Target, the RelE mRNA-degrading toxin from Clostridia: MYKILPLKKKIEKSIRELPPAYRNKLKDAFQEIETSPYYHPTGKISPFKGNLKHLGWHYDLSDNYRIHYEIDEATKEITITYIGPHPKYK

Starting minibinder, 91 residues: MLEILLEALVREAERLIRLLEEYEDDPELHTRLFLDAVMTLTRMEAVAARLGMEGVYERYSEALDERLFPGVREDDTPAQAAARRRRARQQ

The two are predicted to dock like this:
């Protein structure tokens, strides 16, 4: 139903630079996001809140690594905006 | 056996990267092929390392990595970067 759009080069670079253990988790993570981008049964998916609401959603690969994404509900398209360690900015 | 697995992973990585290049303009398929290729190449490298064969596959692994991540390698020579740009512009 939902589809992740082709990844921007910045995101591809981030994937190339991930530790192998996290690279191996991406396929399942992307499939879970495409299947249910707003809800995850064990809590891996949450919306950004407060002054970060414009960032959309995040999927927690672990305590230390996240995927950020935005959802275009009209087209059912998902844009991956960040993959990497938990940002320190908030 | 790990040697048979390694050979299978090498063939699968090549196959996936060819498909990724062939179906570049199919957004529904592109992301799946990309992630499958990333995972397969990562596993190929890990199995080669367990077998002590990193050197045997080094150039092949680098060639596949270049095709999988065009234009994102930090240590490209100017010639390598130009070749990638030429290939990308022709299609």
């Amino acid at each position: 139903m939902y589809k992740i759009l082709p990844l921007k080069k910045k995101i591809e670079k981030s994937i190339r630079e991930l530790p192998p253990a996290y690279r191996n988790k991406l396929k399942d993570a992307f499939q879970e996001i495409e299947t249910s981008p707003y809800y995850h049964p064990t809590g891996k998916i949450s919306p950004f809140k407060g002054n970060l609401k414009h960032l959309g959603w995040h999927y927690d690969l672990s305590d230390n690594y996240r995927i950020h994404y935005e959802i275009d509900e009209a087209t059912k398209e998902i844009t991956i905006t960040y993959i990497g360690p938990h940002p320190k900015y908030k | 056996m790990l040697e048979i697995l390694l050979e299978a992973l090498v063939r699968e990585a090549e196959r996936l990267i060819r498909l990724l290049e062939e179906y570049e303009d199919d957004p529904e398929l592109h992301t799946r092929l990309f992630l499958d290729a990333v995972m397969t190449l990562t596993r190929m490298e890990a199995v080669a390392a367990r077998l002590g064969m990193e050197g045997v596959y080094e150039r092949y692994s680098e060639a596949l990595d270049e095709r999988l991540f065009p234009g994102v390698r930090e240590d490209d020579t100017p010639a390598q970067a130009a070749a990638r740009r030429r290939r990308a512009r022709q299609q």

The target site combines loop residues near the N-terminus with a lysine- and arginine-rich helical surface running from K9 to F30. The binder meets it mainly through helix 2, helped by helix 3 and the following loop. Nothing here is tested at the bench: all structures and binding effects are computed. Mutations are always in the binder, and the baseline is the best design so far.

## Trial 1: position 70

Q: Loop residue P70 only grazes target K9. Does P70->S damage predicted binding?

A: It doesn't; predicted binding is stable, and the baseline stays. Serine makes no lasting contact, while binder E66 gains a salt bridge to target R16. The proline seems dispensable.

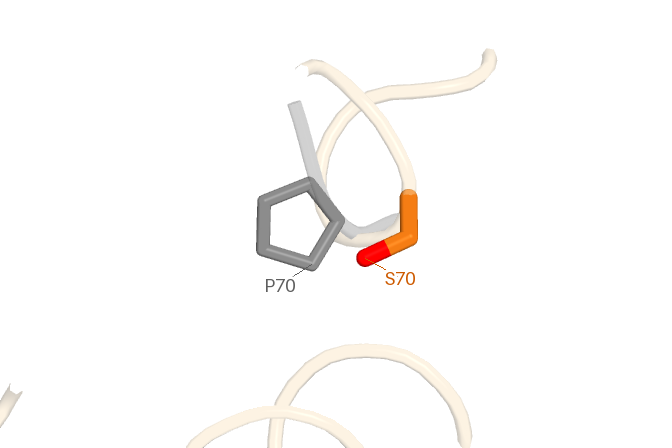
P70->S, with no target residue close enough to draw; close-ups show old side chains gray, new ones orange and target residues blue. Throughout, dashed lines are the polar contacts of just the one model drawn; only those that persist from model to model count as bonds in the text.

## Trial 2: positions 34 and 35

Q: In helix 2, F34 rests against target L7, E12 and I15, and L35 against target L26, K27 and F30. If the baseline acquires F34->H and L35->I, which way does binding move?

A: Sharply downward, the model predicts, and no reliable pose emerges. A polar ring and a β-branched side chain may spoil the hydrophobic fit, though their effects cannot be separated.

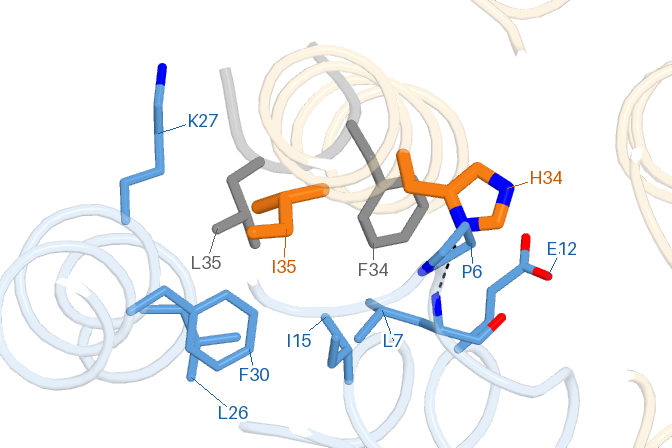
F34->H and L35->I, with target P6, L7, E12, I15, L26, K27 and F30.

## Trial 3: position 73

Q: Loop residue R73 has no stable target contact. Does R73->E strengthen or weaken the complex?

A: Neither, by prediction, so it is not kept. Glutamate finds no partner either, which may be why reversing the charge matters so little.

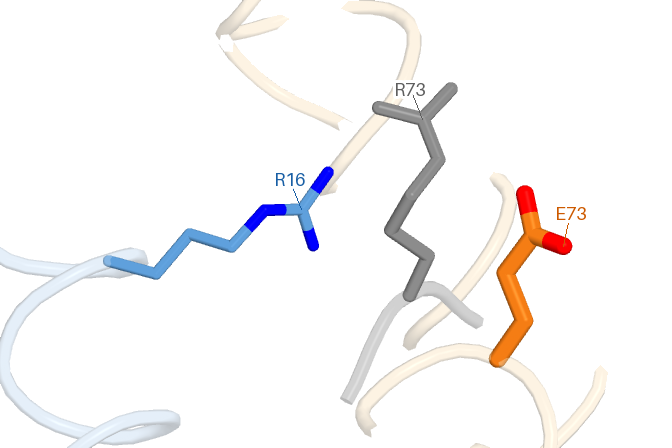
R73->E, with target R16.

## Trial 4: positions 47 and 73

Q: Neither V47, in helix 2, nor R73 engages the target. Is combining V47->A and R73->L bad news for binding?

A: No, good news: predicted binding rises, and both mutations enter the baseline. A47 stays off the interface, while L73 lies against target R16. Arginine's hydrocarbon stem can suit leucine, but neither mutation can be credited alone.

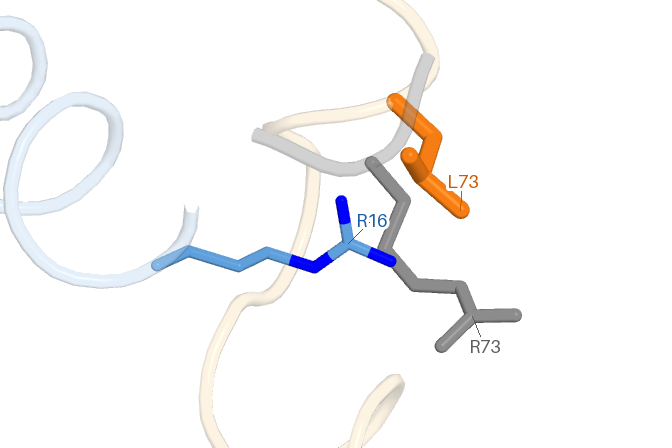
R73->L, with target R16.

## Trial 5: position 68

Q: L68, in helix 3, makes no regular target contact. Does the L68->N variant hold on more tightly?

A: Seemingly yes, in the model, and it becomes the baseline. N68 has no firm contact here, but the pose shifts. Binder F34 trades target L7 for R16, binder E45 forms a salt bridge with target R23, and binder E74 makes a backbone hydrogen bond with target K10. Binder D36 and V72 lose their packing against target K27 and K13, respectively. The benefit probably comes from this reseating.

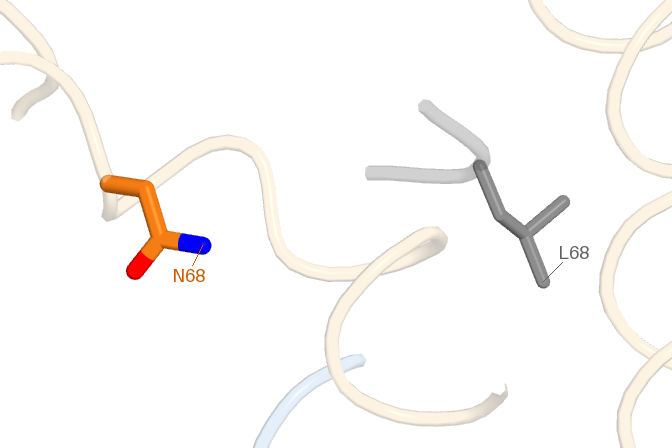
L68->N, with the old binder laid onto the new pose and no target residue close enough to draw.

## Trial 6: position 64

Q: L64, in helix 3, leans on target R16. Does L64->V help, hurt or leave binding alone?

A: It hurts predicted binding and is dropped. Valine loses the contact, probably because it is too short to reach.

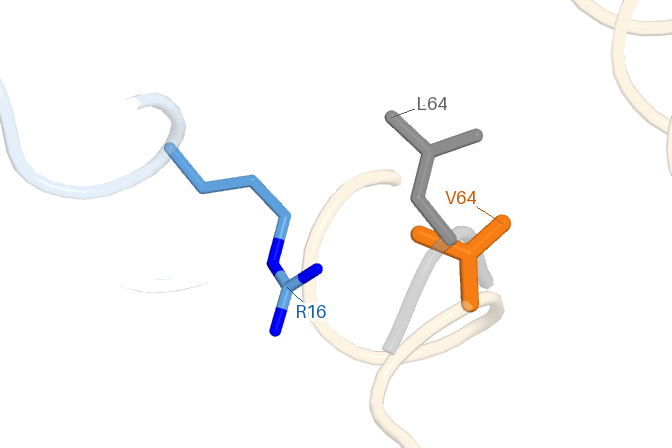
L64->V, with target R16.

## Trial 7: positions 35 and 66

Q: L35 sits against target F30, while E66, in helix 3, has no consistent partner. Do L35->S and E66->W together damage binding?

A: They do; predicted binding suffers badly, and the pose is uncertain. Serine may strip away hydrophobic packing, or tryptophan may crowd its surroundings. The pairing hides which matters more.

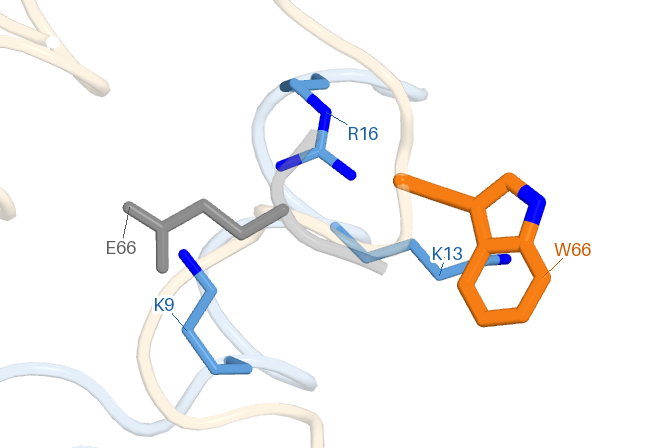
E66->W, with the variant laid onto the earlier design's pose, and target K9, K13 and R16.

## Trial 8: position 34

Q: F34 now touches target E12, I15 and R16. If the baseline acquires F34->L, where does binding go?

A: Downward, by prediction, so F34 stays. Leucine keeps only target E12, although binder L35 picks up target L26. Being hydrophobic seems insufficient without phenylalanine's broad ring.

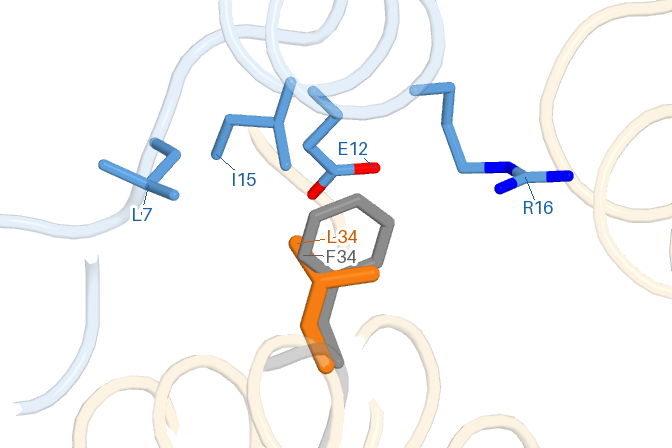
F34->L, with target L7, E12, I15 and R16.

## Trial 9: position 73

Q: L73 now just brushes target K9. Does L73->D strengthen or weaken the complex?

A: Neither, in the model, and the baseline stands. Aspartate also just brushes target K9. Binder S61 gains a backbone hydrogen bond to target R16, while binder D75 loses its salt bridge to target K10. Again, negative charge here brings no evident benefit.

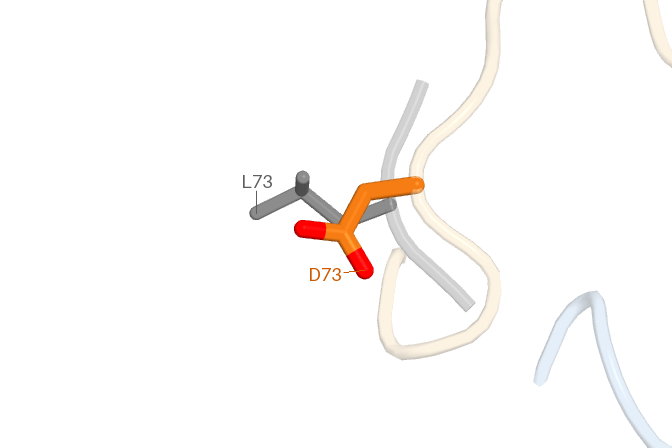
L73->D, with no target residue close enough to draw.

## Trial 10: position 67

Q: R67, in helix 3, has no lasting contact with the target. Is R67->V bad news for binding?

A: No, predicted binding rises, and V67 joins the baseline. Valine makes no contact either. The S61 bond appears and the D75 bridge goes, just as in the neutral trial 9, so contacts don't explain the gain. Shedding positive charge near a basic target might help.

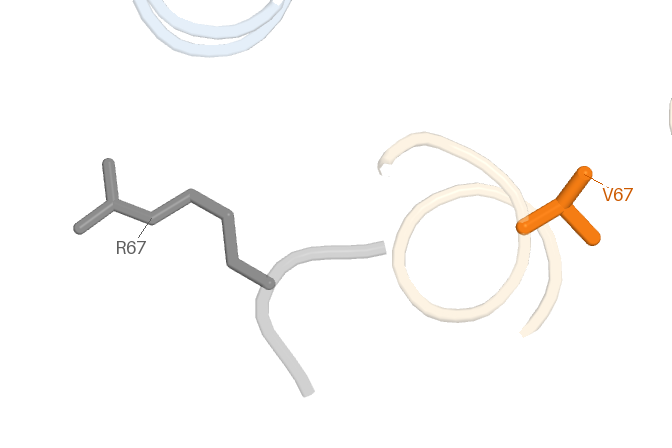
R67->V, with the old binder laid onto the new pose and no target residue close enough to draw.

## Trial 11: position 41

Q: L41, in helix 2, lightly touches target R16. Does the L41->P variant hold on more tightly?

A: Seemingly not; its predicted grip loosens greatly, and it is discarded. Proline makes no stable contact, and binder S61 loses its hydrogen bonds to target R16, though the D75 bridge returns. Proline probably distorts the main binding helix and removes leucine's support.

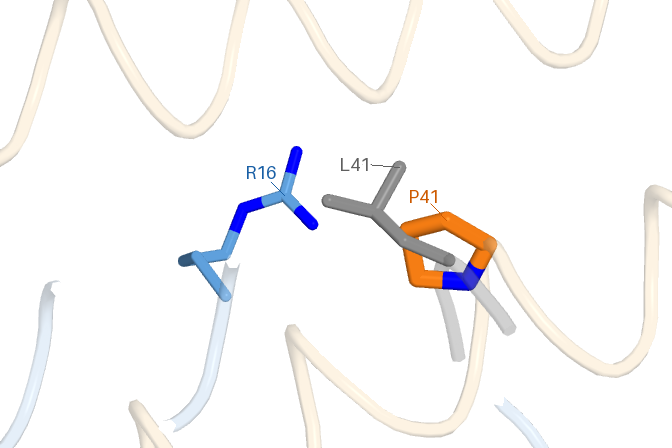
L41->P, with target R16.

## Trial 12: position 41

Q: L41 still has only its light touch on target R16. Does L41->Y help, hurt or make no difference?

A: It hurts predicted binding severely, so L41 stays. Tyrosine does reach target R23, so contacts alone don't explain the loss. Together with the proline result, this suggests a need for leucine's size and shape.

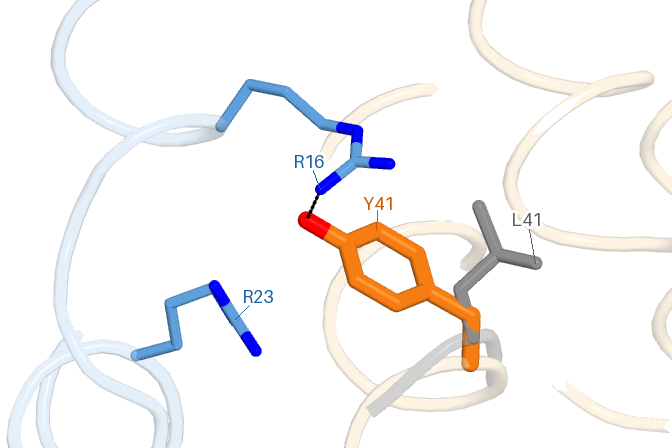
L41->Y, with target R16 and R23.

## Trial 13: position 34

Q: F34 spans target E12, I15 and R16. Does F34->G damage binding?

A: It does; predicted binding falls steeply, with no dependable pose. Glycine removes the whole side chain and may loosen the helix. Its larger cost compared with leucine fits the idea that this space needs filling.

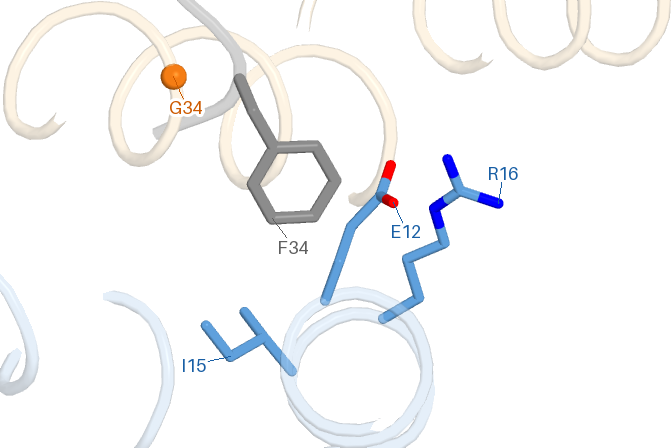
F34->G, with target E12, I15 and R16.

## Trial 14: position 73

Q: L73 remains at the fringe of target K9. If the baseline acquires L73->Q, which way does binding move?

A: Upward, the model predicts, and Q73 is carried forward. Glutamine still only skims target K9, but binder D75 regains its bridge to target K10, and binder P78 settles against target P6. The effect may be indirect, through the loop's shape.

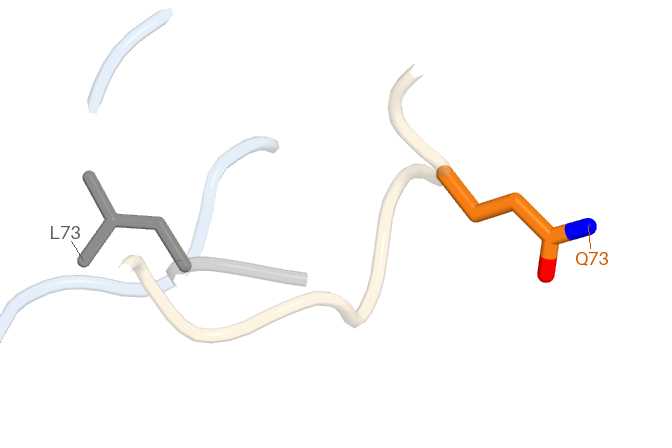
L73->Q, with the old binder laid onto the new pose and no target residue close enough to draw.

## Trial 15: position 65

Q: D65, in helix 3, forms a salt bridge with target R16. Does D65->E strengthen or weaken the complex?

A: It is predicted to weaken it greatly and is rejected. Glutamate hardly meets target R16, and binder H30 and N68 lose the hydrogen bonds they now make to target K9. The charge is unchanged, so the extra methylene probably misplaces the carboxylate.

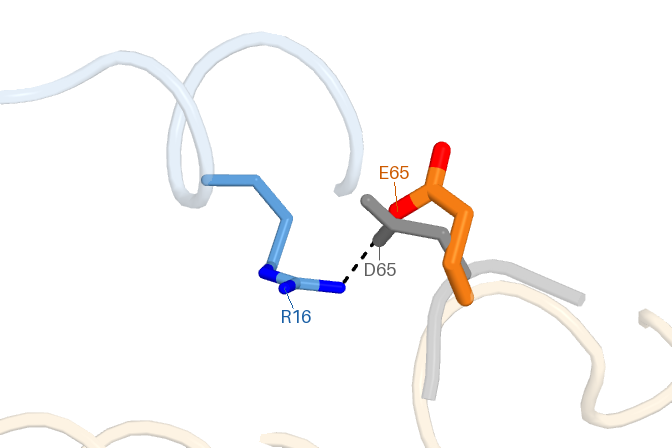
D65->E, with target R16.

## Trial 16: position 38

Q: V38, in helix 2, nestles against target I15 and R23. Is V38->L bad news for binding?

A: Yes, predicted binding suffers heavily, so V38 stays. Leucine keeps both partners and adds target R16, but binder L64 loses its contact with that arginine. The larger side chain likely crowds a snug site.

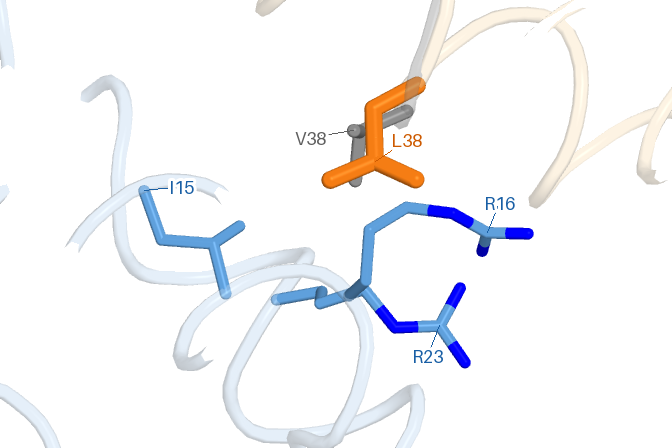
V38->L, with target I15, R16 and R23.

## Trial 17: position 78

Q: P78, in helix 4, rests on target P6. Does the P78->V variant hold on more tightly?

A: Seemingly not; its predicted grip loosens, and it is set aside. Valine only grazes target L7 and E12, and binder M39 loses contact with target K27. Proline's rigid ring may position this end of the binder better.

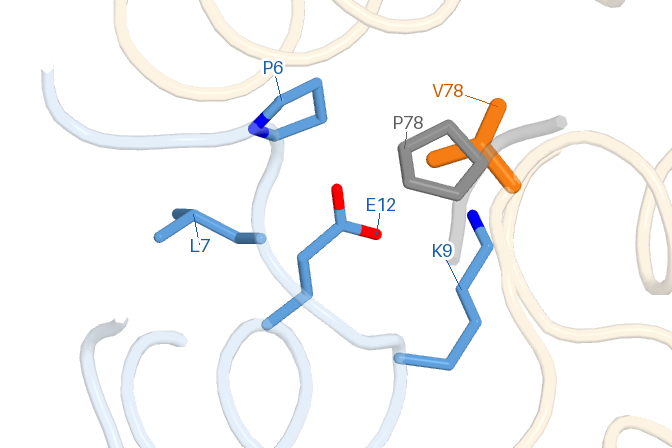
P78->V, with target P6, L7, K9 and E12.

## The design and its lessons

The best design comes from trial 14 and carries V47->A, R67->V, L68->N and R73->Q. It is predicted to bind far better than the start, with a confidently modelled interface.

Final sequence: MLEILLEALVREAERLIRLLEEYEDDPELHTRLFLDAVMTLTRMEAAAARLGMEGVYERYSEALDEVNFPGVQEDDTPAQAAARRRRARQQ

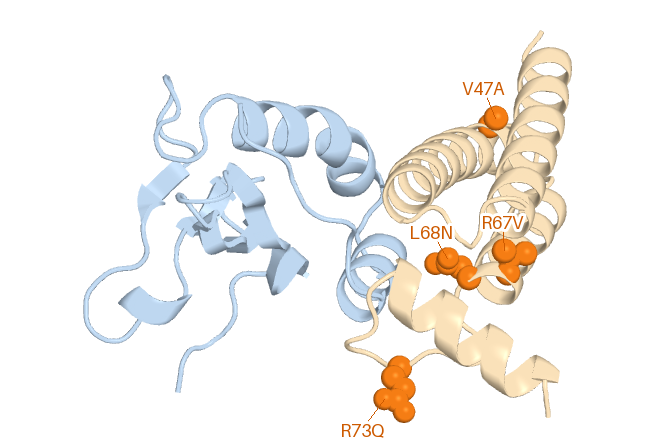
The whole final complex, with the target pale blue, the binder pale orange and side chains that differ from the start as orange spheres.

The predictions favor closely fitted hydrophobic side chains along binder helix 2: a broad aromatic F34 over target E12, I15 and R16, a compact V38 against target I15 and R23, and leucine at 41. Binder L35 covers target F30, though it is never mutated alone. Target R16 is a hub, best served by the reach of binder L64 and the short acidic side chain of binder D65.

Around this core, binder E28, D36, E45 and D75 form salt bridges with target K3, K27, R23 and K10, respectively. Binder N68 ends up hydrogen-bonded to target K9 and E12, and binder P78 rests on target P6. At the edges, the model favors uncharged V67 and Q73, apparently for indirect reasons.

The predictions argue against shrinking binder F34 or L64, enlarging V38, lengthening D65, swapping P78 for valine, or placing proline or tyrosine at 41. An added contact or negative charge is no guarantee of better predicted binding; fit appears to matter more.